# Fitting a helical minibinder to a TetR domain protein

A tyrosine on one of the target's helices sits where both helices of the starting binder can reach it, offering its ring for packing and its hydroxyl for hydrogen bonding. It belongs to a TetR_N domain-containing protein from Acidipropionibacterium acidipropionici, paired here with a 63-residue minibinder. All structures and binding effects described here are computed, not measured.

Target: MATRTRQIRRTRERVVTALAGLLVDIPYESITLAQIADAAGVARPSIYRLFSGKDDILAAYFAAIFTKFEADVAARQTAGLSAEEAEEWTYQALFRAMAAHRDELLNFARRETRALLIDGVWRYQERLISYASESDVVGGGDDEGRVLMPLLSQDARIVYQSAGGAAVVTEWILQGMRIPPDEMASILMSAQQAFRSQAAYLPEVLAEHLRRERQGSGSGEP

Starting binder: RRRRDRRRFRRRRRLLRRLFRVSDRIVDEMVRDDDGDGGDAAALIFVAYLVDFFLVQSYRFYF

Backbone model:
């Protein structure tokens, strides 16, 4: 039982590693499942049992990248960093992780990736708002979370910083990662900090919005 | 003030745990909802991971 579970994990890892290896030299659109199976040393039916398709394998590859650098950030944060030092380290870890996968990401990213950035932001945010209020997904009937998560997800400051951060990383990749990762981290952190400094004038607007929402929700039921 | 800060800290931790559960589901569903091996689905998945990362970081600084 444990041996079979370990074999499945190892097979998944071989398939993900095979895709990553092909991505070093081959544009993502040109990679086939047959090529992945050959490079991984597995039969093609084994891939279909583990993954719904090429994009599912790529999603596992991206998950591994993000998991790795987030673990590195978490390990460092126990070193007693200030909030500002932790933010700088977090951005450095992100850009360094992307740079460590430079060839793969350059063969993945295309001009059309720019066009899909806003759609991706919108799709993510729509699901976040919907799922943040569901009891099954977010841990049940926590009334505070059910009310606050949708409102916070729509906060203009959070939308701006999350979409802006994603756009900066995406464009840096599309331009060939010419600026060193630590310089990119400093640039983005400075931009985000400058925004937060000016957006301090928005809390009153948010507070007024929250007051209106509470008044509206108190009036509605027959 | 120290009591207000502790309450804000506990609220943020609860909201962040909730966000992490939701984010895993969002990415999974965006992957499953696409019907092709084309670059469009892959790009949306990559953007989803980036948006998720920056959204979580923004929460940490505001709440």
């Amino acid at each position: 039982m444990a041996t079979r579970t370990r074999q499945i994990r190892r097979t998944r890892e071989r398939v993900v590693t095979a895709l990553a290896g092909l991505l070093v030299d081959i544009p993502y659109e040109s990679i086939t499942l047959a090529q992945i199976a050959d490079a991984a040393g597995v039969a093609r039916p084994s891939i279909y049992r583990l993954f719904s398709g090429k994009d599912d394998i790529l999603a596992a590859y991206f998950a591994a990248i993000f998991t790795k650098f987030e673990a590195d950030v978490a390990a460092r944060q126990t070193a007693g960093l200030s909030a500002e030092e932790a933010e700088e380290w977090t951005y450095q870890a992100l850009f360094r992780a992307m740079a460590a996968h430079r060839d793969e990401l350059l063969n993945f990213a295309r001009r059309e990736t720019r066009a899909l950035l806003i759609d991706g932001v919108w799709r993510y945010q729509e699901r976040l708002i919907s799922y943040a209020s569901e009891s099954d997904v977010v841990g049940g009937g926590d009334d505070e979370g059910r009310v606050l998560m949708p409102l916070l997800s729509q906060d203009a400051r959070i939308v701006y910083q999350s979409a802006g951060g994603a756009a900066v990383v995406t464009e840096w990749i599309l331009q060939g990662m010419r600026i060193p990762p630590d310089e990119m981290a400093s640039i983005l952190m400075s931009a985000q900090q400058a925004f937060r400094s000016q957006a301090a004038y928005l809390p009153e607007v948010l507070a007024e919005h929250l007051r209106r929402e509470r008044q509206g929700s108190g009036s509605g039921e027959p | 003030r120290r009591r207000r800060d502790r309450r804000r800290f506990r609220r943020r931790r609860r909201l962040l745990r909730r966000l992490f559960r939701v984010s895993d589901r969002i990415v999974d569903e965006m992957v499953r909802d696409d019907d092709g091996d084309g670059g469009d689905a892959a790009a949306l998945i990559f953007v989803a991971y980036l948006v998720d990362f920056f959204l979580v970081q923004s929460y940490r600084f505001y709440f």

That tyrosine is target Y124. The binder's second helix lays F46, L50, F53 and F54 against a hydrophobic surface that includes target F62, F66, L94 and V169. Its arginine-rich first helix runs past target Y131 and the acidic D142 and E144. Every swap is made in the binder, starting from the running best.

## Round 1: R11K/E29D/Q57E

R11K/E29D/Q57E is predicted to bind about as well as the start, which remains the running best. Binder K11 keeps the salt bridge to target E144, and the shorter D29 still hydrogen-bonds to target Y131, so both conservative swaps preserve their roles. Binder E57 stays against target T90 and adds a salt bridge to target R76, but binder R60 now lies near that same positive charge, perhaps offsetting it.

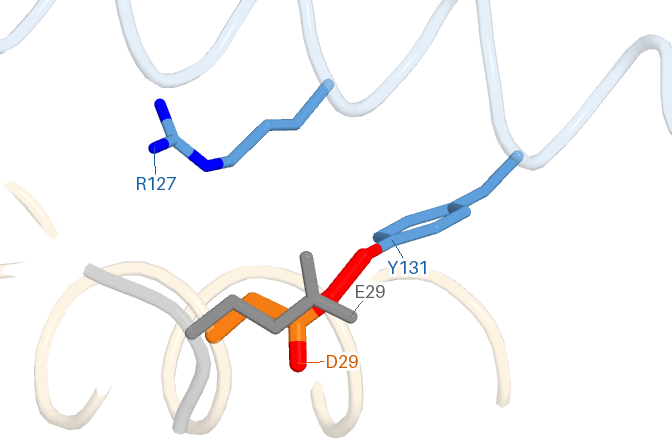
E29D beside target R127 and Y131, with the old side chain gray, the new one orange and target residues blue. Dashes in these pictures mark polar contacts in a single prediction; the text counts only contacts that most of the models share.

## Round 2: L44F/V47A/L50I

With L44F/V47A/L50I, the design is predicted to bind better and becomes the running best. Binder L44 lay against target L116, D119 and R123; the phenylalanine meets G120, R123 and Y124. Binder A47 sits on target G120 and V121, where valine touched L117 and G120, while I50 retains leucine's contacts with target F66, A166 and V169.

A small residue facing a glycine can let helices nestle together, which may explain the new hydrogen bond from binder S23 to target Y124. Still, the credit belongs to the set.

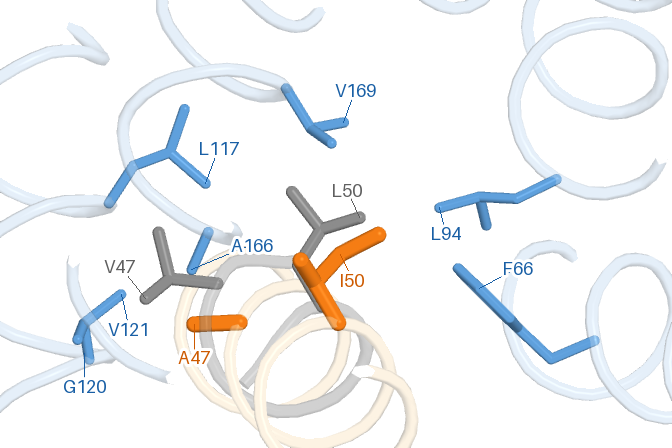
L50I and V47A among target F66, G120, V121, A166 and V169.

## Round 3: R1M/Y59L

R1M/Y59L is predicted to bind better, and both swaps carry forward. Binder position 1 has no persistent partner before or after, and L59 rests on target L152 just as the tyrosine did. Leucine is a reasonable match for that aliphatic neighbor, but the contacts do not really explain the gain.

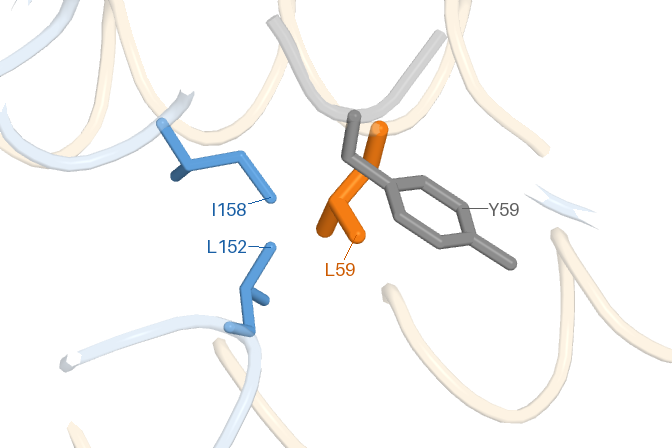
Y59L next to target L152 and I158.

## Round 4: E29Y/Y62W

The pair E29Y/Y62W is predicted to bind worse and is dropped. Binder E29 made a salt bridge to target R127 and a hydrogen bond to target Y131; tyrosine keeps neither. Binder W62 preserves the hydrogen bond to target Q161 but leaves target I158 and L202 for R157. Either the lost polar pairing or the bulkier ring's altered fit could be responsible.

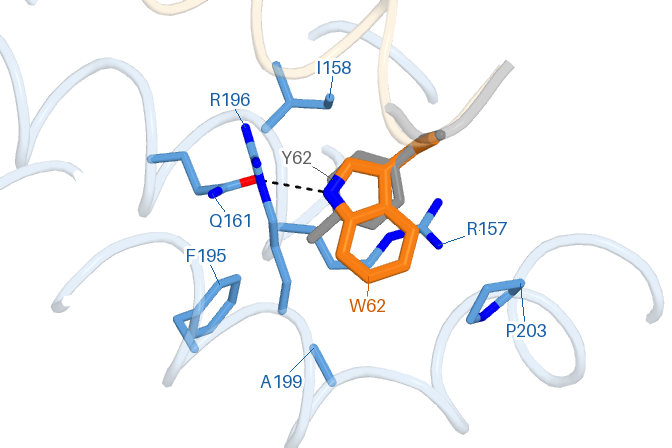
Y62W with target R157, I158, Q161 and R196.

## Round 5: R11W/V22P/M30K

R11W/V22P/M30K lowers predicted binding, so the running best stands. Binder W11 gives up the salt bridge to target E144 and lies on target G145 and M149. Binder P22 loses valine's contact with target Y131, and K30 finds no stable partner where methionine grazed target R123. The whole binder shifts, plausibly because proline disrupts the first helix's backbone hydrogen bonding, though that swap is not tested alone.

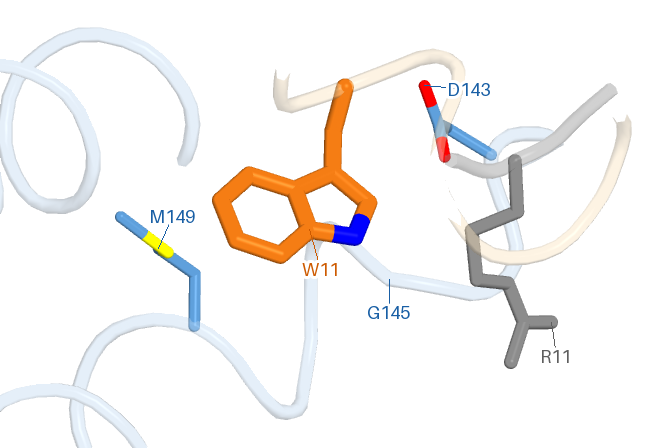
R11W near target D143, G145 and M149, with the old binder laid onto the new pose.

## Round 6: A42N/Q57L

A design carrying A42N/Q57L is predicted to bind worse and is set aside. Binder A42 tucked against target L58, F62 and F108; asparagine keeps only F108 of these and reaches target Y28. Binder L57 settles on target T90 and Y91, which glutamine only brushed. A polar amide in a hydrophobic niche seems the likelier cost, although binder R14 also loses its salt bridge to target E144.

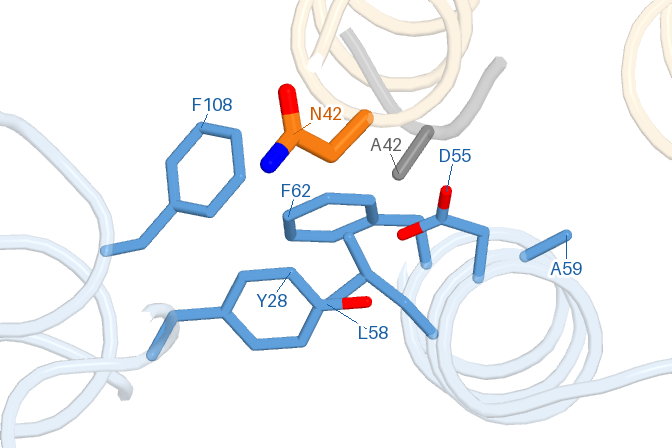
A42N among target Y28, L58, F62 and F108.

## Round 7: I26M/A47G/L59A

I26M/A47G/L59A is predicted to bind worse than the running best and goes no further. Binder M26 keeps target Y124, R127 and Y131 but loses L128. Binder G47 merely skims target L117 and V121, where alanine sat on G120 and V121, and binder A59 no longer reaches target L152. Packing thins at every edited site, and glycine may also loosen the helix.

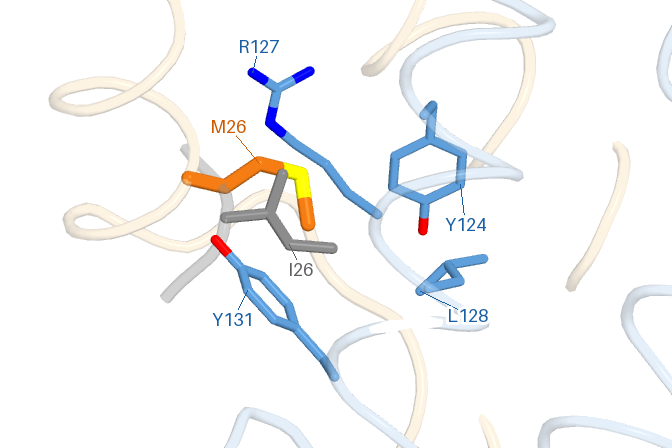
I26M against target Y124, R127, L128 and Y131.

## Round 8: R18Q/L55M

R18Q/L55M leaves predicted binding essentially unchanged and is not kept. Binder Q18 touches target M149, giving up arginine's salt bridge to target D142 and hydrogen bond to the V138 backbone. Binder M55 adds target L128 and I158 to leucine's contact with S162. Either the extra packing compensates, or those polar links contribute little.

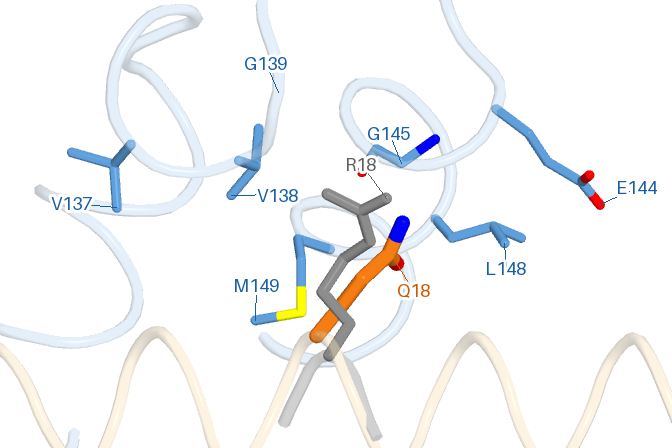
R18Q near target V138, G145 and M149.

## Round 9: A48I/I50N/F61M

With A48I/I50N/F61M, the binder is predicted to bind far worse, and the swaps are discarded. Binder I48 still meets target Y124, and M61 still meets target R196. Binder N50 stays by target A166 and V169 but loses F66, and the pose moves, with binder S23 no longer hydrogen-bonded to target Y124. Burying an amide among hydrophobic groups is probably costly, though extra bulk at binder position 48 could also push the helices off their seat.

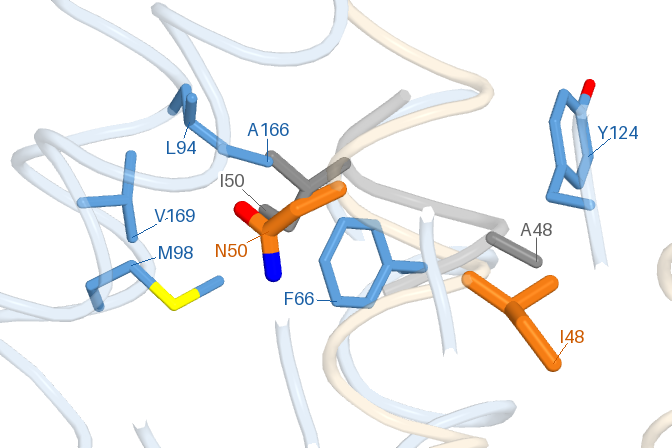
I50N and A48I with target F66, Y124, A166 and V169.

## Round 10: E29R/I50V

Predicted binding holds level with E29R/I50V, and the running best stays. Binder V50 reaches the same target F66, A166 and V169 as isoleucine, so a smaller hydrophobic residue appears adequate. Binder R29 loses the salt bridge to target R127 and only grazes target Y131. That tolerance suggests that losing glutamate's contacts is not the whole explanation for round 4.

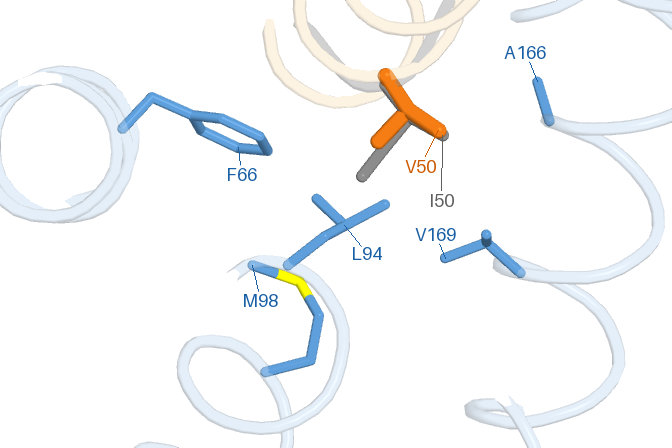
I50V facing target F66, A166 and V169.

## Round 11: R18G/F53M

R18G/F53M is predicted to bind much like the running best and is not adopted. Binder G18 loses arginine's contacts with target V138, D142 and G145, again hinting that they are dispensable. Binder M53 covers target F69, T90, Y91 and L94 just as phenylalanine did, so this pocket seems to accept a flexible hydrophobic chain in place of a ring.

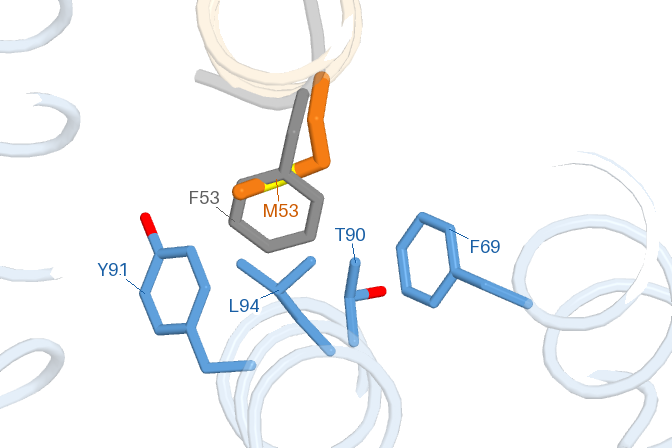
F53M among target F69, T90, Y91 and L94.

## Round 12: A43R/D52A

The A43R/D52A variant is predicted to bind far worse and is rejected. Binder A43 fitted against target F108, L116 and L117. Arginine forms a salt bridge with the target's own E29, but loses target L117 and brings its charge close to target R110. Binder A52 still touches target Y124 but cannot make aspartate's hydrogen bond to it. Crowding, repulsion and the missing bond could all contribute.

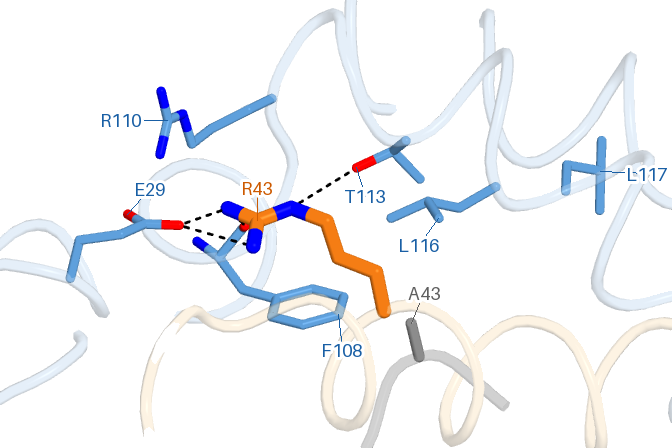
A43R with target E29, F108, R110, L116 and L117.

## Round 13: Y49W/I50M

Y49W/I50M makes no clear difference to predicted binding, so neither swap is retained. Binder W49 keeps target F66, leaves A63, and spreads onto F69, E70 and L94, hydrogen-bonding to E70. Binder M50 trades target F66 for L94 while holding A166 and V169. This surface seems to accommodate several hydrophobic arrangements without favoring the larger one.

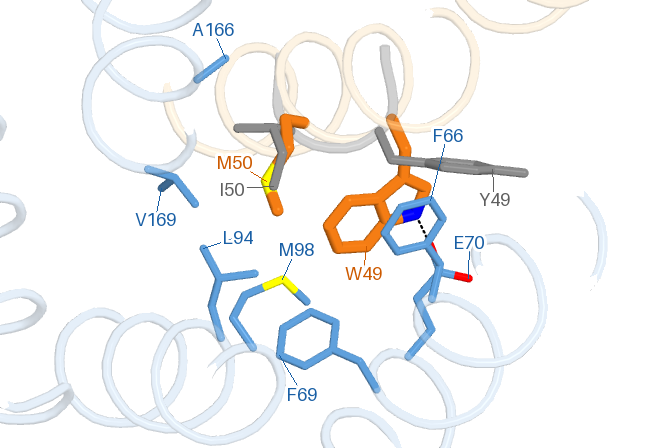
I50M and Y49W beside target F66, F69, E70, L94 and V169.

## Round 14: A42V/F54Y

A42V/F54Y is predicted to bind about equally well, leaving the running best in place. Binder V42 keeps target L58, F62 and F108 and adds D55, holding a niche that asparagine partly vacated. Binder Y54 stays on target Y91 and S162 but leaves L94, G165, A166, V169 and L188 for Q161 and Q192. Its hydrogen bond to target Q192 may repay some of the lost packing.

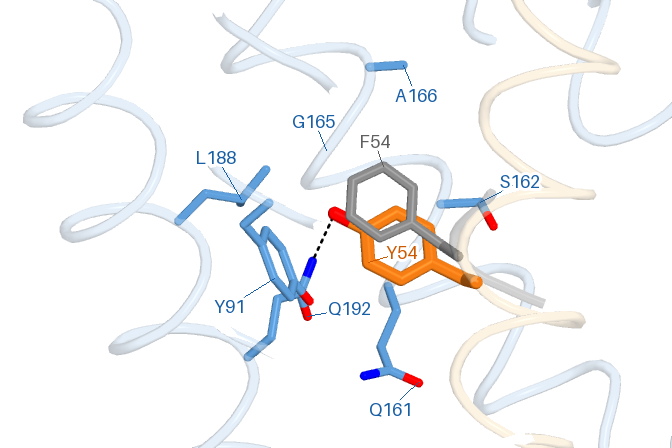
F54Y near target Y91, Q161, S162 and Q192.

## Round 15: R18I/V22F

After R18I/V22F, predicted binding is about the same, and the pair is left behind. Binder I18 replaces arginine's polar links to target V138 and D142 with packing against E144 and L148. Binder F22 keeps valine's partner, target Y131, and extends to A132 and L148. Extra hydrophobic contact along this stretch brings no evident net benefit.

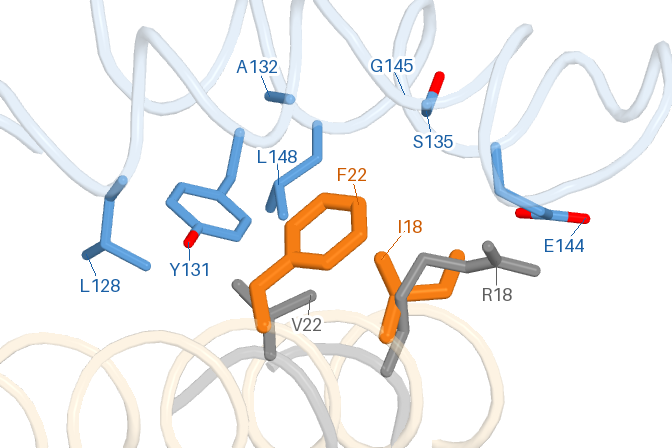
R18I and V22F with target Y131, A132, E144 and L148.

## Round 16: L16R/R60Y

L16R/R60Y is predicted to bind better and takes over as the running best. Neither old side chain had a lasting target contact. Now binder R16 forms a salt bridge with target E70, and binder Y60 rests on target A83. Binder R11 and R14 also pair with target E213, which binder R7 touches. Recruiting idle positions around the rim probably helps, though the two swaps' shares cannot be separated.

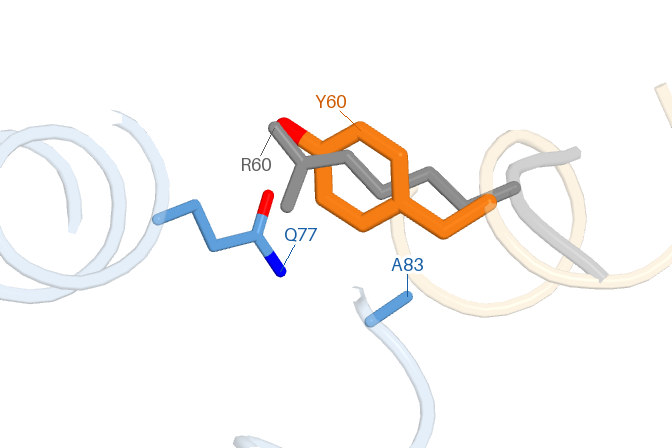
R60Y beside target Q77 and A83.

## Round 17: A41F/Y49A

A41F/Y49A is predicted to bind no better or worse, and is not carried forward. Binder F41 lies on target A59, where alanine only brushed target D55. Binder A49 keeps target F66 but loses F62 and A63. The new ring may compensate for the one removed, or the tyrosine may matter less than its contacts suggest.

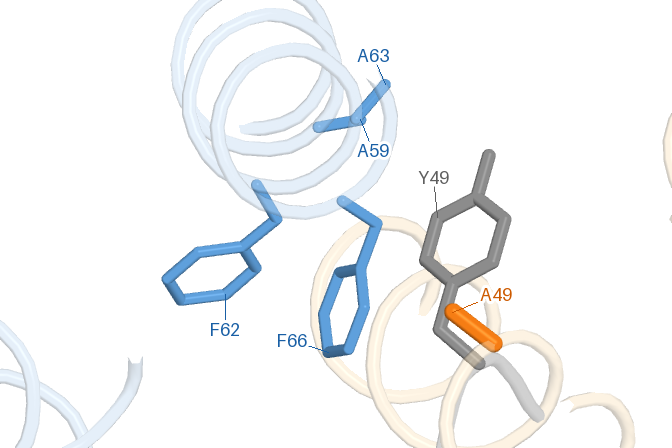
Y49A facing target A59, F62, A63 and F66.

## Round 18: S23G/G36M

With S23G/G36M, the design is predicted to bind far worse, and the running best is retained. Binder G23 lacks the hydroxyl that bonded to target Y124. In the binder's loop, M36 reaches target L116, where glycine lightly touched target D55. The binder repositions, losing salt bridges from its R11 to target E213 and its R14 to target E144. Putting glycine into a helix while removing it from a turn may disturb the fold, compounding the lost hydrogen bond.

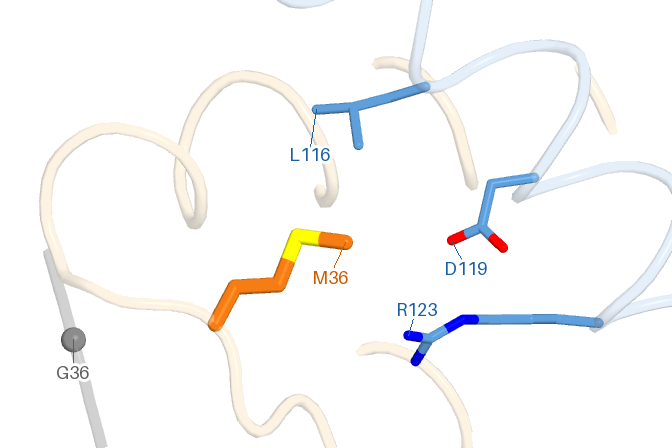
G36M near target L116, D119 and R123, with the old binder laid onto the new pose.

## The final design

The best design overall comes from round 16 and carries R1M/L16R/L44F/V47A/L50I/Y59L/R60Y. It is predicted to bind far better than the start, with a confidently modelled interface.

Final binder: MRRRDRRRFRRRRRLRRRLFRVSDRIVDEMVRDDDGDGGDAAAFIFAAYIVDFFLVQSLYFYF

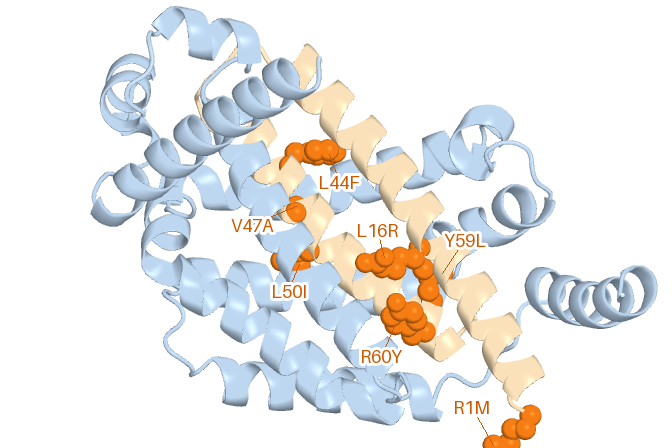
The final complex, with the target pale blue, the binder pale orange and side chains that differ from the start as orange spheres.

## What this target wants

The predictions favor a hydrophobic second helix, with binder F46, I50, F53 and F54 covering the surface around target F62, F66, Y91, L94 and V169. Binder position 50 accepts isoleucine, valine or methionine, 53 accepts methionine and 54 tyrosine; F46 is never varied. Small nonpolar side chains suit the close approaches: alanine or valine at binder position 42, and alanine at 43 and 47.

Around target Y124, the favored designs pack binder I26 and F44 and make hydrogen bonds from S23 and D52. Every large drop in predicted binding loses one of those bonds, though always alongside other changes. At the rim, the predictions favor binder R16 by target E70, L59 on target L152 and Y60 on target A83, while binder positions 18 and 49 are permissive.

Because the swaps come in groups, the cautions are inferences. The predictions argue against polar side chains at binder positions 42 and 50, bulk at 43 and 48, proline in the first helix, and changes that remove the hydrogen bonds to target Y124 or the binder's loop glycine at 36.